# Side-chain swaps in an antibody Fv against Lol p 3

The target was the pollen allergen Lol p 3 from Lolium perenne.

Target sequence: TKVDLTVEKGSDAKTLVLNIKYTRPGDTLAEVELRQHGSEEWEPMTKKGNLWEVKSAKPLTGPMNFRFLSKGGMKNVFDEVIPTAFTVGKTYTPEYN

Starting Fv, with heavy and light chains each numbered sequentially: VH: EVQLVQSGAEVKKPGASVKVSCKASGYTFTRYPMHWVRQAPGQGLEWIGGINMRFDSTYYRRKFQGRVTMTADTSTSTVYMELSSLRSEDTAVYYCARESSLLPRSLGVLRYWGQGTLVTVSS VL: DVQVTQSPSSLSASVGDRVTITCRSSQSLLGPYGINALSWYLHKPGKAPQLLIYDASNRLSGVPDRFSGSGSGTDFTLTISSLQPEDFATYYCLQHLQYPLTFGQGTKVEIK

Predicted structure:
Amino acid sequence: TKVDLTVEKGSDAKTLVLNIKYTRPGDTLAEVELRQHGSEEWEPMTKKGNLWEVKSAKPLTGPMNFRFLSKGGMKNVFDEVIPTAFTVGKTYTPEYN
Amino acid sequence: EVQLVQSGAEVKKPGASVKVSCKASGYTFTRYPMHWVRQAPGQGLEWIGGINMRFDSTYYRRKFQGRVTMTADTSTSTVYMELSSLRSEDTAVYYCARESSLLPRSLGVLRYWGQGTLVTVSS
Amino acid sequence: DVQVTQSPSSLSASVGDRVTITCRSSQSLLGPYGINALSWYLHKPGKAPQLLIYDASNRLSGVPDRFSGSGSGTDFTLTISSLQPEDFATYYCLQHLQYPLTFGQGTKVEIK
């Protein structure tokens, strides 16, 4: 399974807005969670139209890890995808597909 | 203390529906998915499905798709499982079970269980 | 779907015996972070199931040392090093790599 995470306009130190391209035929993402560097907790992202968003009370700390659950029931976890100093408009791809 | 308290035993006729409740306490209700598992007499444990309140998503084992509905009421911290078009083979003890991640990188397991609800389907 | 099969379906043992139960998966359960998505449960009539071992080899806090889990990929083992009277029960493995979650058929451990 391959994913590409594009950081969209509206993202800043406390907000991450993502366009996620999920390349598993016949399947779509149902749940997207983020885990910050040093954290033991997975935080849910909210689906807003075709985008996924999280807002935090404190600045987000990267490199950030992502966990996906598809509607078909497939779980995927990718570590260290997006750095603290991310670039709006940049697409981040996990190193190992 | 995490507790899951289920509704009482039910006796139903074939073709009817049953709605079993599972009231949660001792944790932030919407943070963890809730699952339903049953055991028919003389049989093993069988997963029915789950609901994740954080995403308003439900997942059902294929054999129950179309007959089962799982819902949650966040104001009462209660999950419901409704099974329709009951047959005698649906006679079983039904359990709710809360998913948990016990390690930061672990996927969820069924850590906490309700006491079970006997549903008997007979003519 | 991922299927898991337990062996044996039942066994008879005495207090103090070493008991070994195996669980075989139709596909590898080795998941993210090298974690095997296989857990073991104990179930007694009239009671809710109890989690014993999670992620193949991790003992849940409060579970006695005599319970241990091992294995990786497709083959997993639950071992009870010295069976106690409270250990007579049915044991289940559960794969939690993907939905649907699937239990093994169970292994009933009975008093000899």

All structures and outcomes described here were predicted by computation, and none was measured in an assay.

## Light Gln98 to Asn

Light Gln98, in CDR-L3, rested against target Met74. Taken on its own, the swap to Asn appeared to disfavor predicted binding strongly. Asn hydrogen-bonded to the backbone of target Lys75 but left Met74, and heavy Arg105 lost its salt bridge to target Asp79. A side chain shorter by one methylene probably lacked the reach needed here.

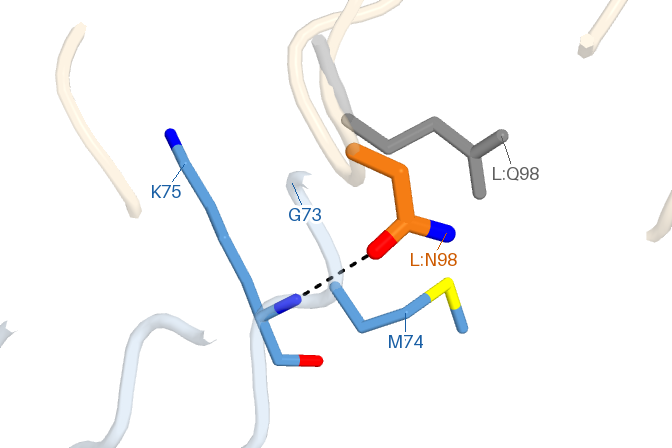
Light Gln98 (gray) to Asn (orange), with target Gly73, Met74 and Lys75 in blue. Only one of the repeated predictions is pictured each time, with dashes for its possible hydrogen bonds; some don't hold up in repeat predictions, and the text doesn't count them.

## Heavy Pro104 to Arg

In CDR-H3, the backbone of heavy Pro104 hydrogen-bonded to target Trp42. Of the running best and the Arg variant, neither was predicted to be the better binder. The backbone bond moved to target Arg67, while heavy Arg54 gained a salt bridge to target Glu33 and heavy Arg105 lost its own. These exchanges may have cancelled out.

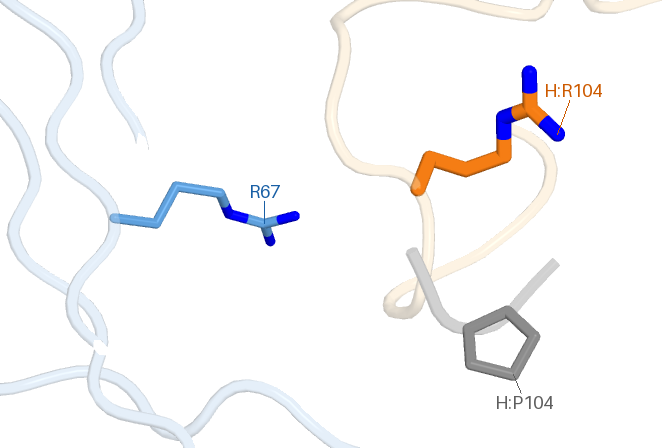
Heavy Pro104 to Arg beside target Arg67, with the old binder superimposed on the new pose.

## Heavy Asn52 to Lys and heavy Gly108 to Asp

Heavy Asn52, in CDR-H2, hydrogen-bonded to target Glu31, and heavy Gly108, in CDR-H3, grazed target Lys75. The variant with Lys and Asp in their places was expected to bind about as well as the running best. The new residues formed salt bridges with target Glu31 and Arg67, respectively. Stripping water from the added charges may have cost as much as their pairing returned.

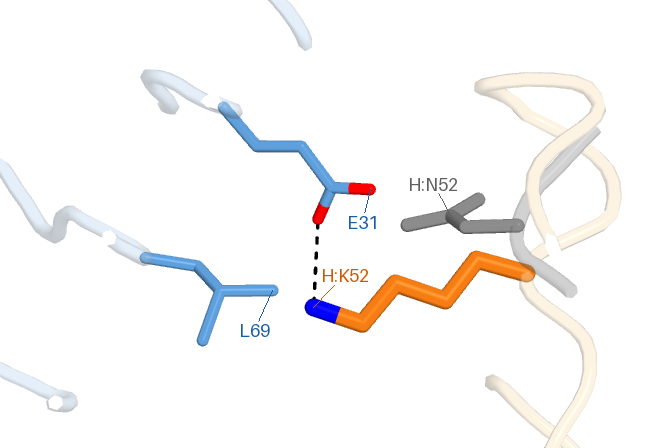
Heavy Asn52 to Lys, with target Glu31 and Leu69.

## Light Leu101 to Tyr

Light Leu101, in CDR-L3, had no consistent contact with the target. By itself, the swap to Tyr appeared to favor predicted binding, and this variant replaced the starting design as the running best. Tyr hydrogen-bonded to target Lys75, and heavy Leu107 gained contact with target Asn76. The longer, hydroxyl-tipped side chain probably supplied a polar partner that Leu could not.

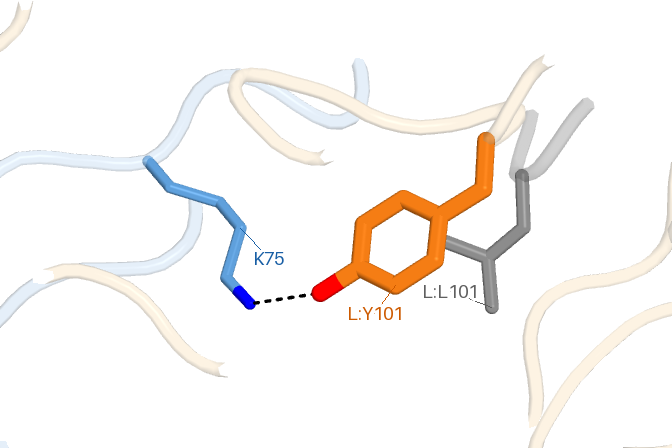
Light Leu101 to Tyr, with target Lys75.

## Light Tyr99 to His

Light Tyr99, in CDR-L3, lay against target Leu69 and Gly73 and shared a backbone hydrogen bond with the latter. Between the running best and the His variant, the prediction favored neither. His preserved all of these contacts, suggesting that a smaller ring sufficed and that the hydroxyl was dispensable.

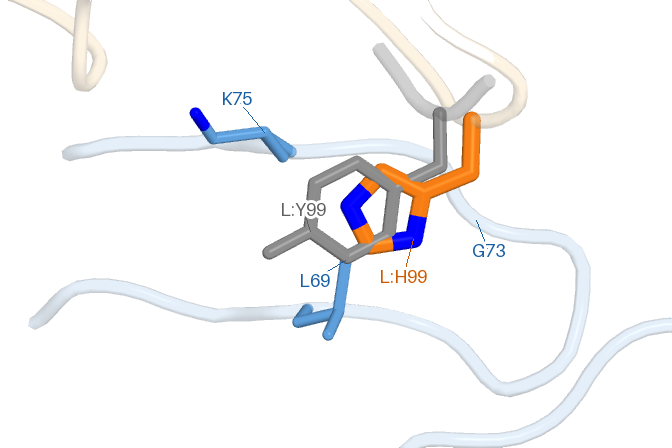
Light Tyr99 to His, with target Leu69, Gly73 and Lys75.

## Heavy Arg105 to Tyr

Heavy Arg105, in CDR-H3, formed a salt bridge with target Asp79. The Tyr variant was predicted to bind less avidly than the running best. Tyr hydrogen-bonded to target Arg35 and Asp79 and touched Trp42 and Val77, but the links from heavy Glu99 to target Lys75 and from heavy Ser101 to target Arg67 disappeared. In this setting, the new contacts apparently did not repay the losses.

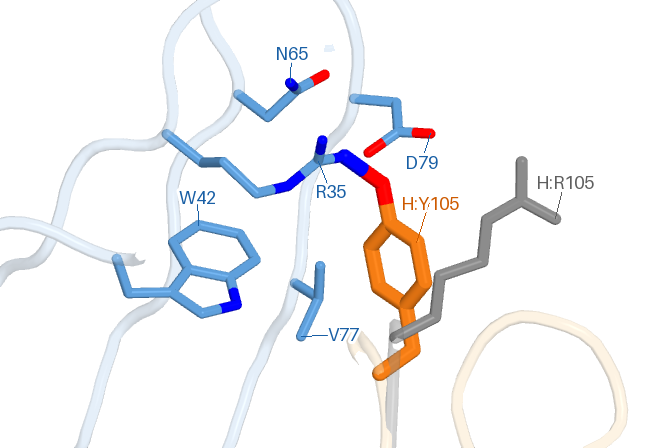
Heavy Arg105 to Tyr among target Arg35, Trp42, Val77 and Asp79, with the old binder superimposed on the new pose.

## Heavy Leu107 to Trp

Heavy Leu107, in CDR-H3, sat against target Lys75, Asn76 and Val77. Taken alone, the swap to Trp appeared to favor modelled binding, and it was carried forward with light Tyr101. The indole spanned neighboring target strands, covering Arg67, Phe68 and Leu69 as well as Lys75 and Val77, and the residue's backbone bonded to Lys75. This broader coverage probably outweighed the loss of the salt bridge from heavy Glu99.

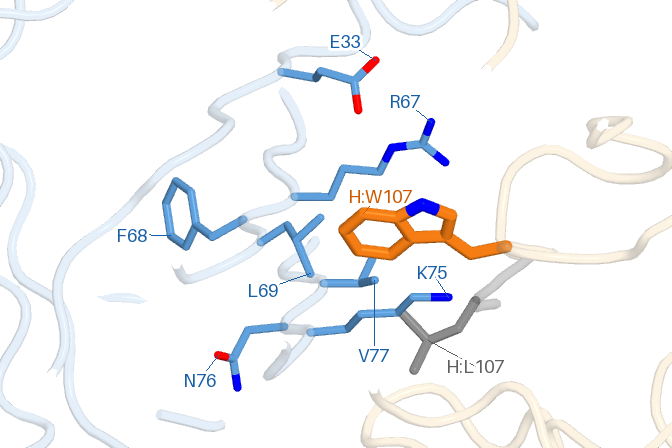
Heavy Leu107 to Trp, with target Arg67, Phe68, Leu69, Lys75, Asn76 and Val77.

## Heavy Phe55 to Arg

Heavy Phe55, in CDR-H2, covered target Glu31, Val32, Glu33 and Pro44. Of the running best and the Arg variant, the better predicted binder was the running best. Arg made a salt bridge to target Glu31 and bonded to the backbones of Val32 and Met45, but no longer lay across Val32 and Glu33. Despite its acidic residues, this patch seemed to suit a flat ring better than a flexible cation.

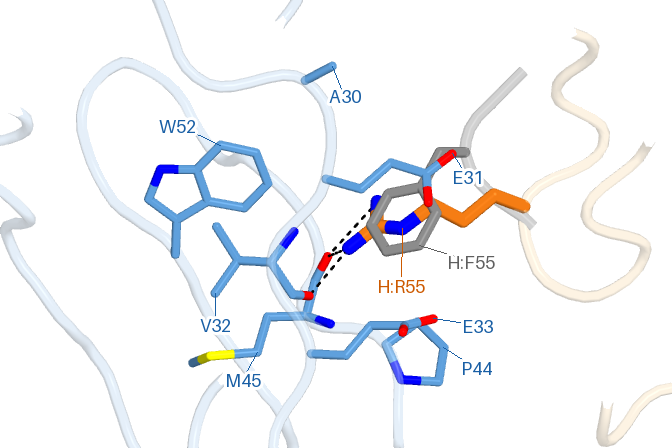
Heavy Phe55 to Arg, with target Glu31, Val32, Glu33, Pro44 and Met45.

## Heavy Ser106 to Tyr

Heavy Ser106, in CDR-H3, only brushed target Arg67. The Tyr variant was expected to bind about as well as the running best. The ring reached target Lys75 and Val77, while heavy Trp107 lost contact with target Leu69. Adding bulk next to the indole may have redistributed contact more than it extended it.

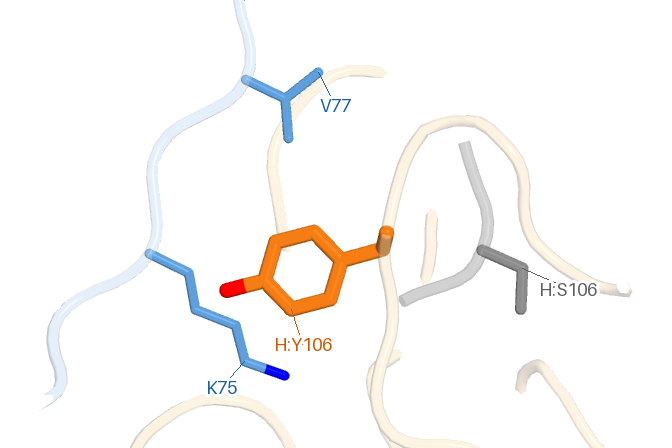
Heavy Ser106 to Tyr, with target Lys75 and Val77.

## Light Pro32 to Asn and light His96 to Asp

Light Pro32, in CDR-L1, grazed target Val77, and the backbone of light His96, in CDR-L3, bonded to target Lys75. Taken together, the swaps to Asn and Asp appeared to disfavor predicted binding. Asn bonded to the backbone of target Val77 and Asp kept the existing bond, but heavy Trp107 lost its hydrogen bond to target Lys75. The contacts did not reveal which swap was responsible.

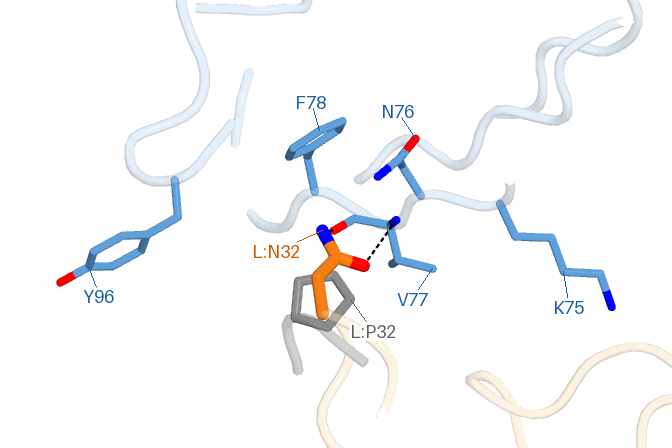
Light Pro32 to Asn, with target Asn76, Val77, Phe78 and Tyr96.

## Heavy Phe55 to Tyr and light Gln98 to Thr

Heavy Phe55 lay over target Glu31, Val32, Glu33 and Pro44, while light Gln98 met target Met74. Between the running best and the variant carrying Tyr and Thr, the prediction favored the running best. Tyr bonded to the target backbone at Val32 and Met45, and Thr at Gly73, but contact with Glu33 and Met74 was lost. Either swap could have hurt by trading close packing for hydrogen bonding.

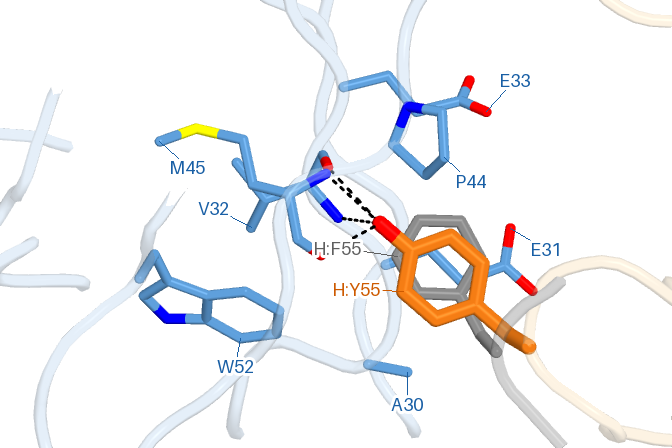
Heavy Phe55 to Tyr, with target Glu31, Val32, Glu33, Pro44 and Met45.

## Light Tyr33 to Leu

Light Tyr33, in CDR-L1, leaned on target Val77, Phe78 and Asp79 and bonded to the Asp79 backbone. The Leu variant was predicted to bind about as well as the running best. Leu gave up that bond and target Phe78, but kept Val77 and Asp79 and reached Tyr96. Nonpolar bulk therefore seemed sufficient here.

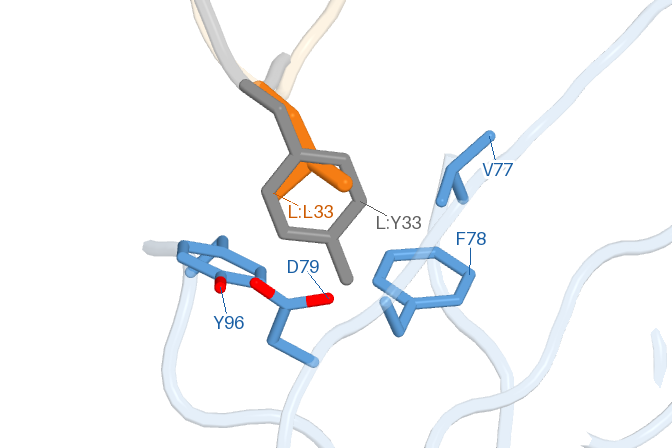
Light Tyr33 to Leu, with target Val77, Phe78, Asp79 and Tyr96.

## Heavy Trp107 to Leu and light His96 to Asn

Heavy Trp107 bridged the target strands bearing Arg67 and Lys75, and the backbone of light His96 bonded to that lysine. In combination, the swaps to Leu and Asn appeared to disfavor computed binding. Leu touched only target Lys75, which Asn scarcely reached. Losing the indole was a plausible cause, given the earlier single swap at heavy 107, although Asn may have contributed.

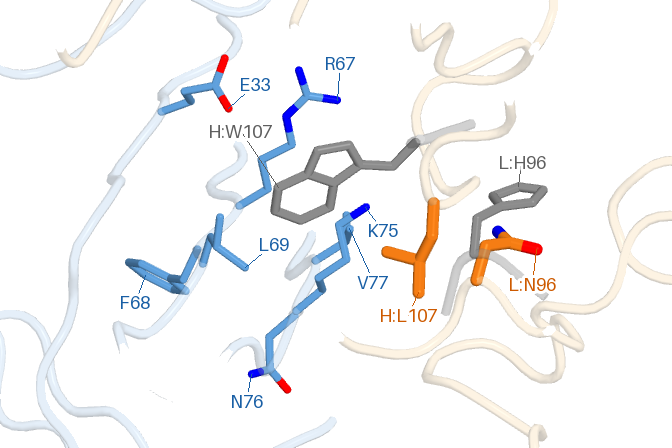
Heavy Trp107 to Leu and light His96 to Asn, with target Arg67, Phe68, Leu69, Lys75 and Val77.

## Heavy Ser101 to Leu and light Pro32 to Arg

Heavy Ser101, in CDR-H3, and light Pro32 made only marginal contact with target Trp42 and Val77, respectively. Of the running best and the variant carrying Leu and Arg, the variant was the slightly better predicted binder, and both swaps were carried forward. Leu settled against target Trp42, while Arg lay along target Asn76, Phe78 and Tyr96, bonding to Asn76 and the Tyr96 backbone. Filling underused space probably helped, though neither swap could be credited alone.

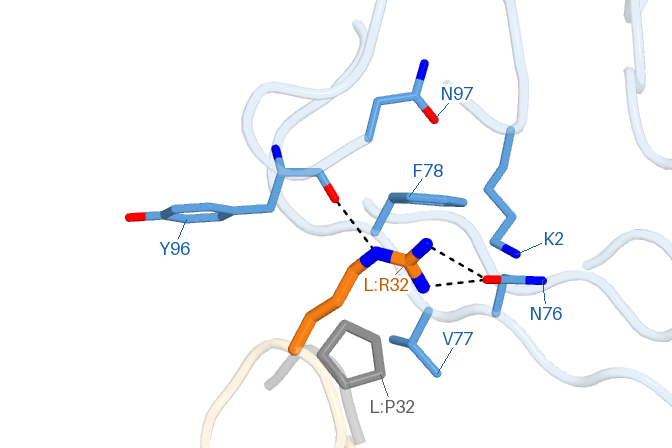
Light Pro32 to Arg, with target Asn76, Val77, Phe78 and Tyr96.

## Heavy Trp107 to Asp

Heavy Trp107 still covered target Arg67, Phe68, Leu69, Lys75 and Val77. The Asp variant was expected to bind less avidly than the running best. Asp formed a salt bridge with target Lys75 but abandoned the rest of the patch. As with Leu, the side chain was probably too small, and a complementary charge did not compensate.

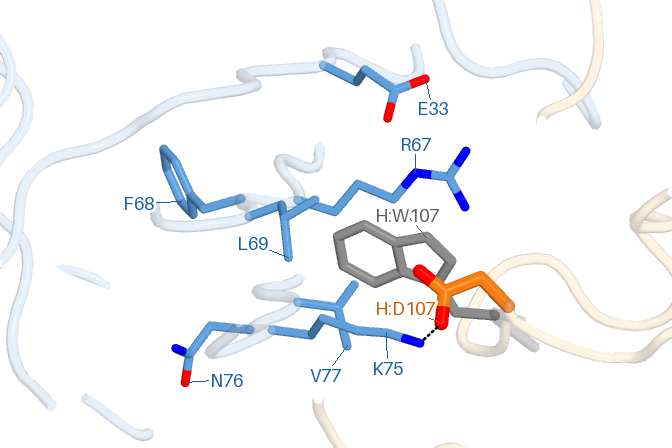
Heavy Trp107 to Asp, with target Arg67, Phe68, Leu69, Lys75 and Val77.

## Light Tyr33 to Phe and light His96 to Trp

Light Tyr33 now touched target Phe78, Asp79 and Tyr96 and bonded to the Asp79 backbone, while light His96 bonded to target Lys75. Taken together, the swaps to Phe and Trp appeared neutral for predicted binding. Phe rested on target Val77 and Asp79, again suggesting a dispensable hydroxyl. Trp kept the bond to target Lys75, presumably because it came from the main chain.

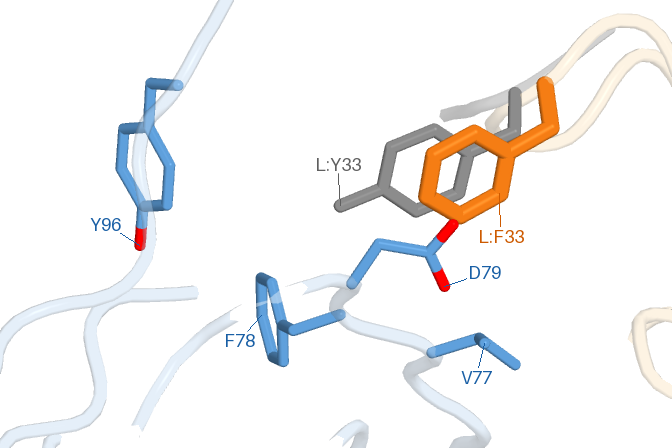
Light Tyr33 to Phe, with target Val77, Phe78, Asp79 and Tyr96.

## Heavy Arg105 to Tyr alongside heavy Trp107

Heavy Arg105 remained paired with target Asp79. This time, neither the running best nor the Tyr variant was the better predicted binder. Tyr again hydrogen-bonded to target Arg35 and Asp79. The polar links from heavy 99 and 101 that it had disrupted earlier were already absent, which may explain the milder outcome.

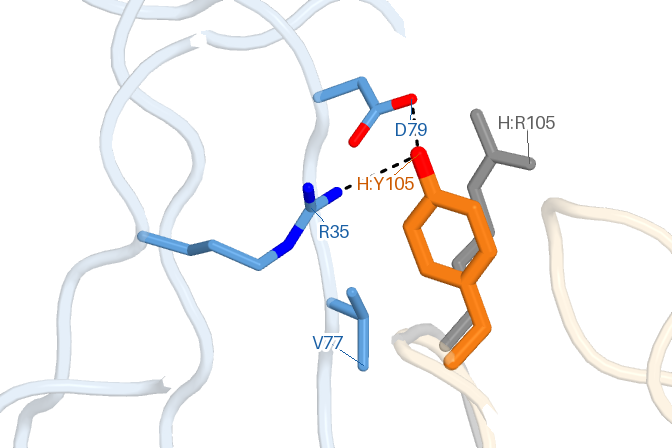
Heavy Arg105 to Tyr, with target Arg35, Val77 and Asp79.

## Light Arg32 to Gln and light Gln98 to Ser

Light Arg32 engaged target Asn76, Phe78 and Tyr96, and light Gln98 rested on target Met74. The variant carrying Gln and Ser was predicted to bind less avidly than the running best. The new Gln kept target Phe78 and Tyr96 but lost Asn76, and Ser only skimmed Gly73 and Met74. The result fitted a need for length at light 98, although both swaps may have mattered.

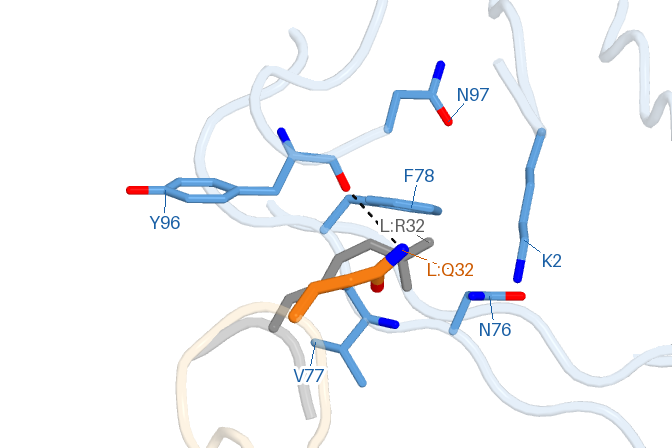
Light Arg32 to Gln, with target Asn76, Phe78 and Tyr96.

## The combined swaps and what the predictions favored

The overall best design combined light Leu101 to Tyr, heavy Leu107 to Trp, heavy Ser101 to Leu and light Pro32 to Arg. It was predicted to bind far better than the starting design, and its interface was modelled with confidence.

Final Fv: VH: EVQLVQSGAEVKKPGASVKVSCKASGYTFTRYPMHWVRQAPGQGLEWIGGINMRFDSTYYRRKFQGRVTMTADTSTSTVYMELSSLRSEDTAVYYCARESLLLPRSWGVLRYWGQGTLVTVSS VL: DVQVTQSPSSLSASVGDRVTITCRSSQSLLGRYGINALSWYLHKPGKAPQLLIYDASNRLSGVPDRFSGSGSGTDFTLTISSLQPEDFATYYCLQHLQYPYTFGQGTKVEIK

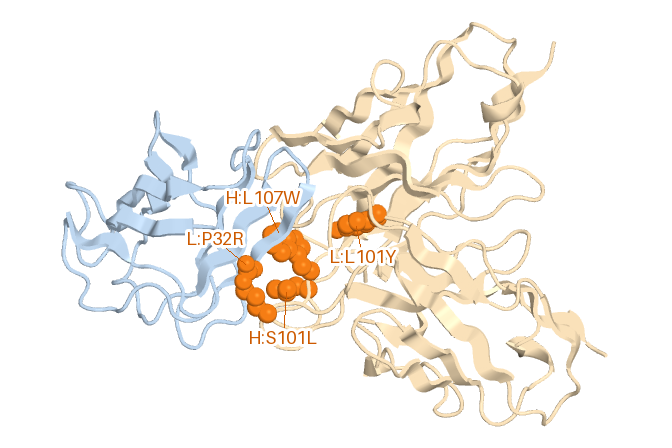
The whole final complex, with the target in pale blue, the binder in pale orange and side chains that differ from the start as orange spheres.

The predictions favored a broad aromatic side chain at heavy 107, spanning the target strands around Leu69 and Val77, and Tyr at light 101 to reach target Lys75. They also favored keeping Gln at light 98 against target Met74 and Phe at heavy 55 over target Glu31 and Pro44, beside the hydrogen bonds that heavy Asn52, Ser57 and Tyr59 made to that glutamate. Leu at heavy 101 and Arg at light 32 added a slight advantage as a pair.

Other positions were more permissive. Light 33 accepted Leu or, in a paired swap, Phe, and light 99 accepted His. Arg at heavy 105 was the safer partner for target Asp79, since Tyr matched it in only one background. The changes to avoid, by these predictions, were shortening light 98, shrinking heavy 107, and giving up the ring at heavy 55 or 107 in exchange for a salt bridge.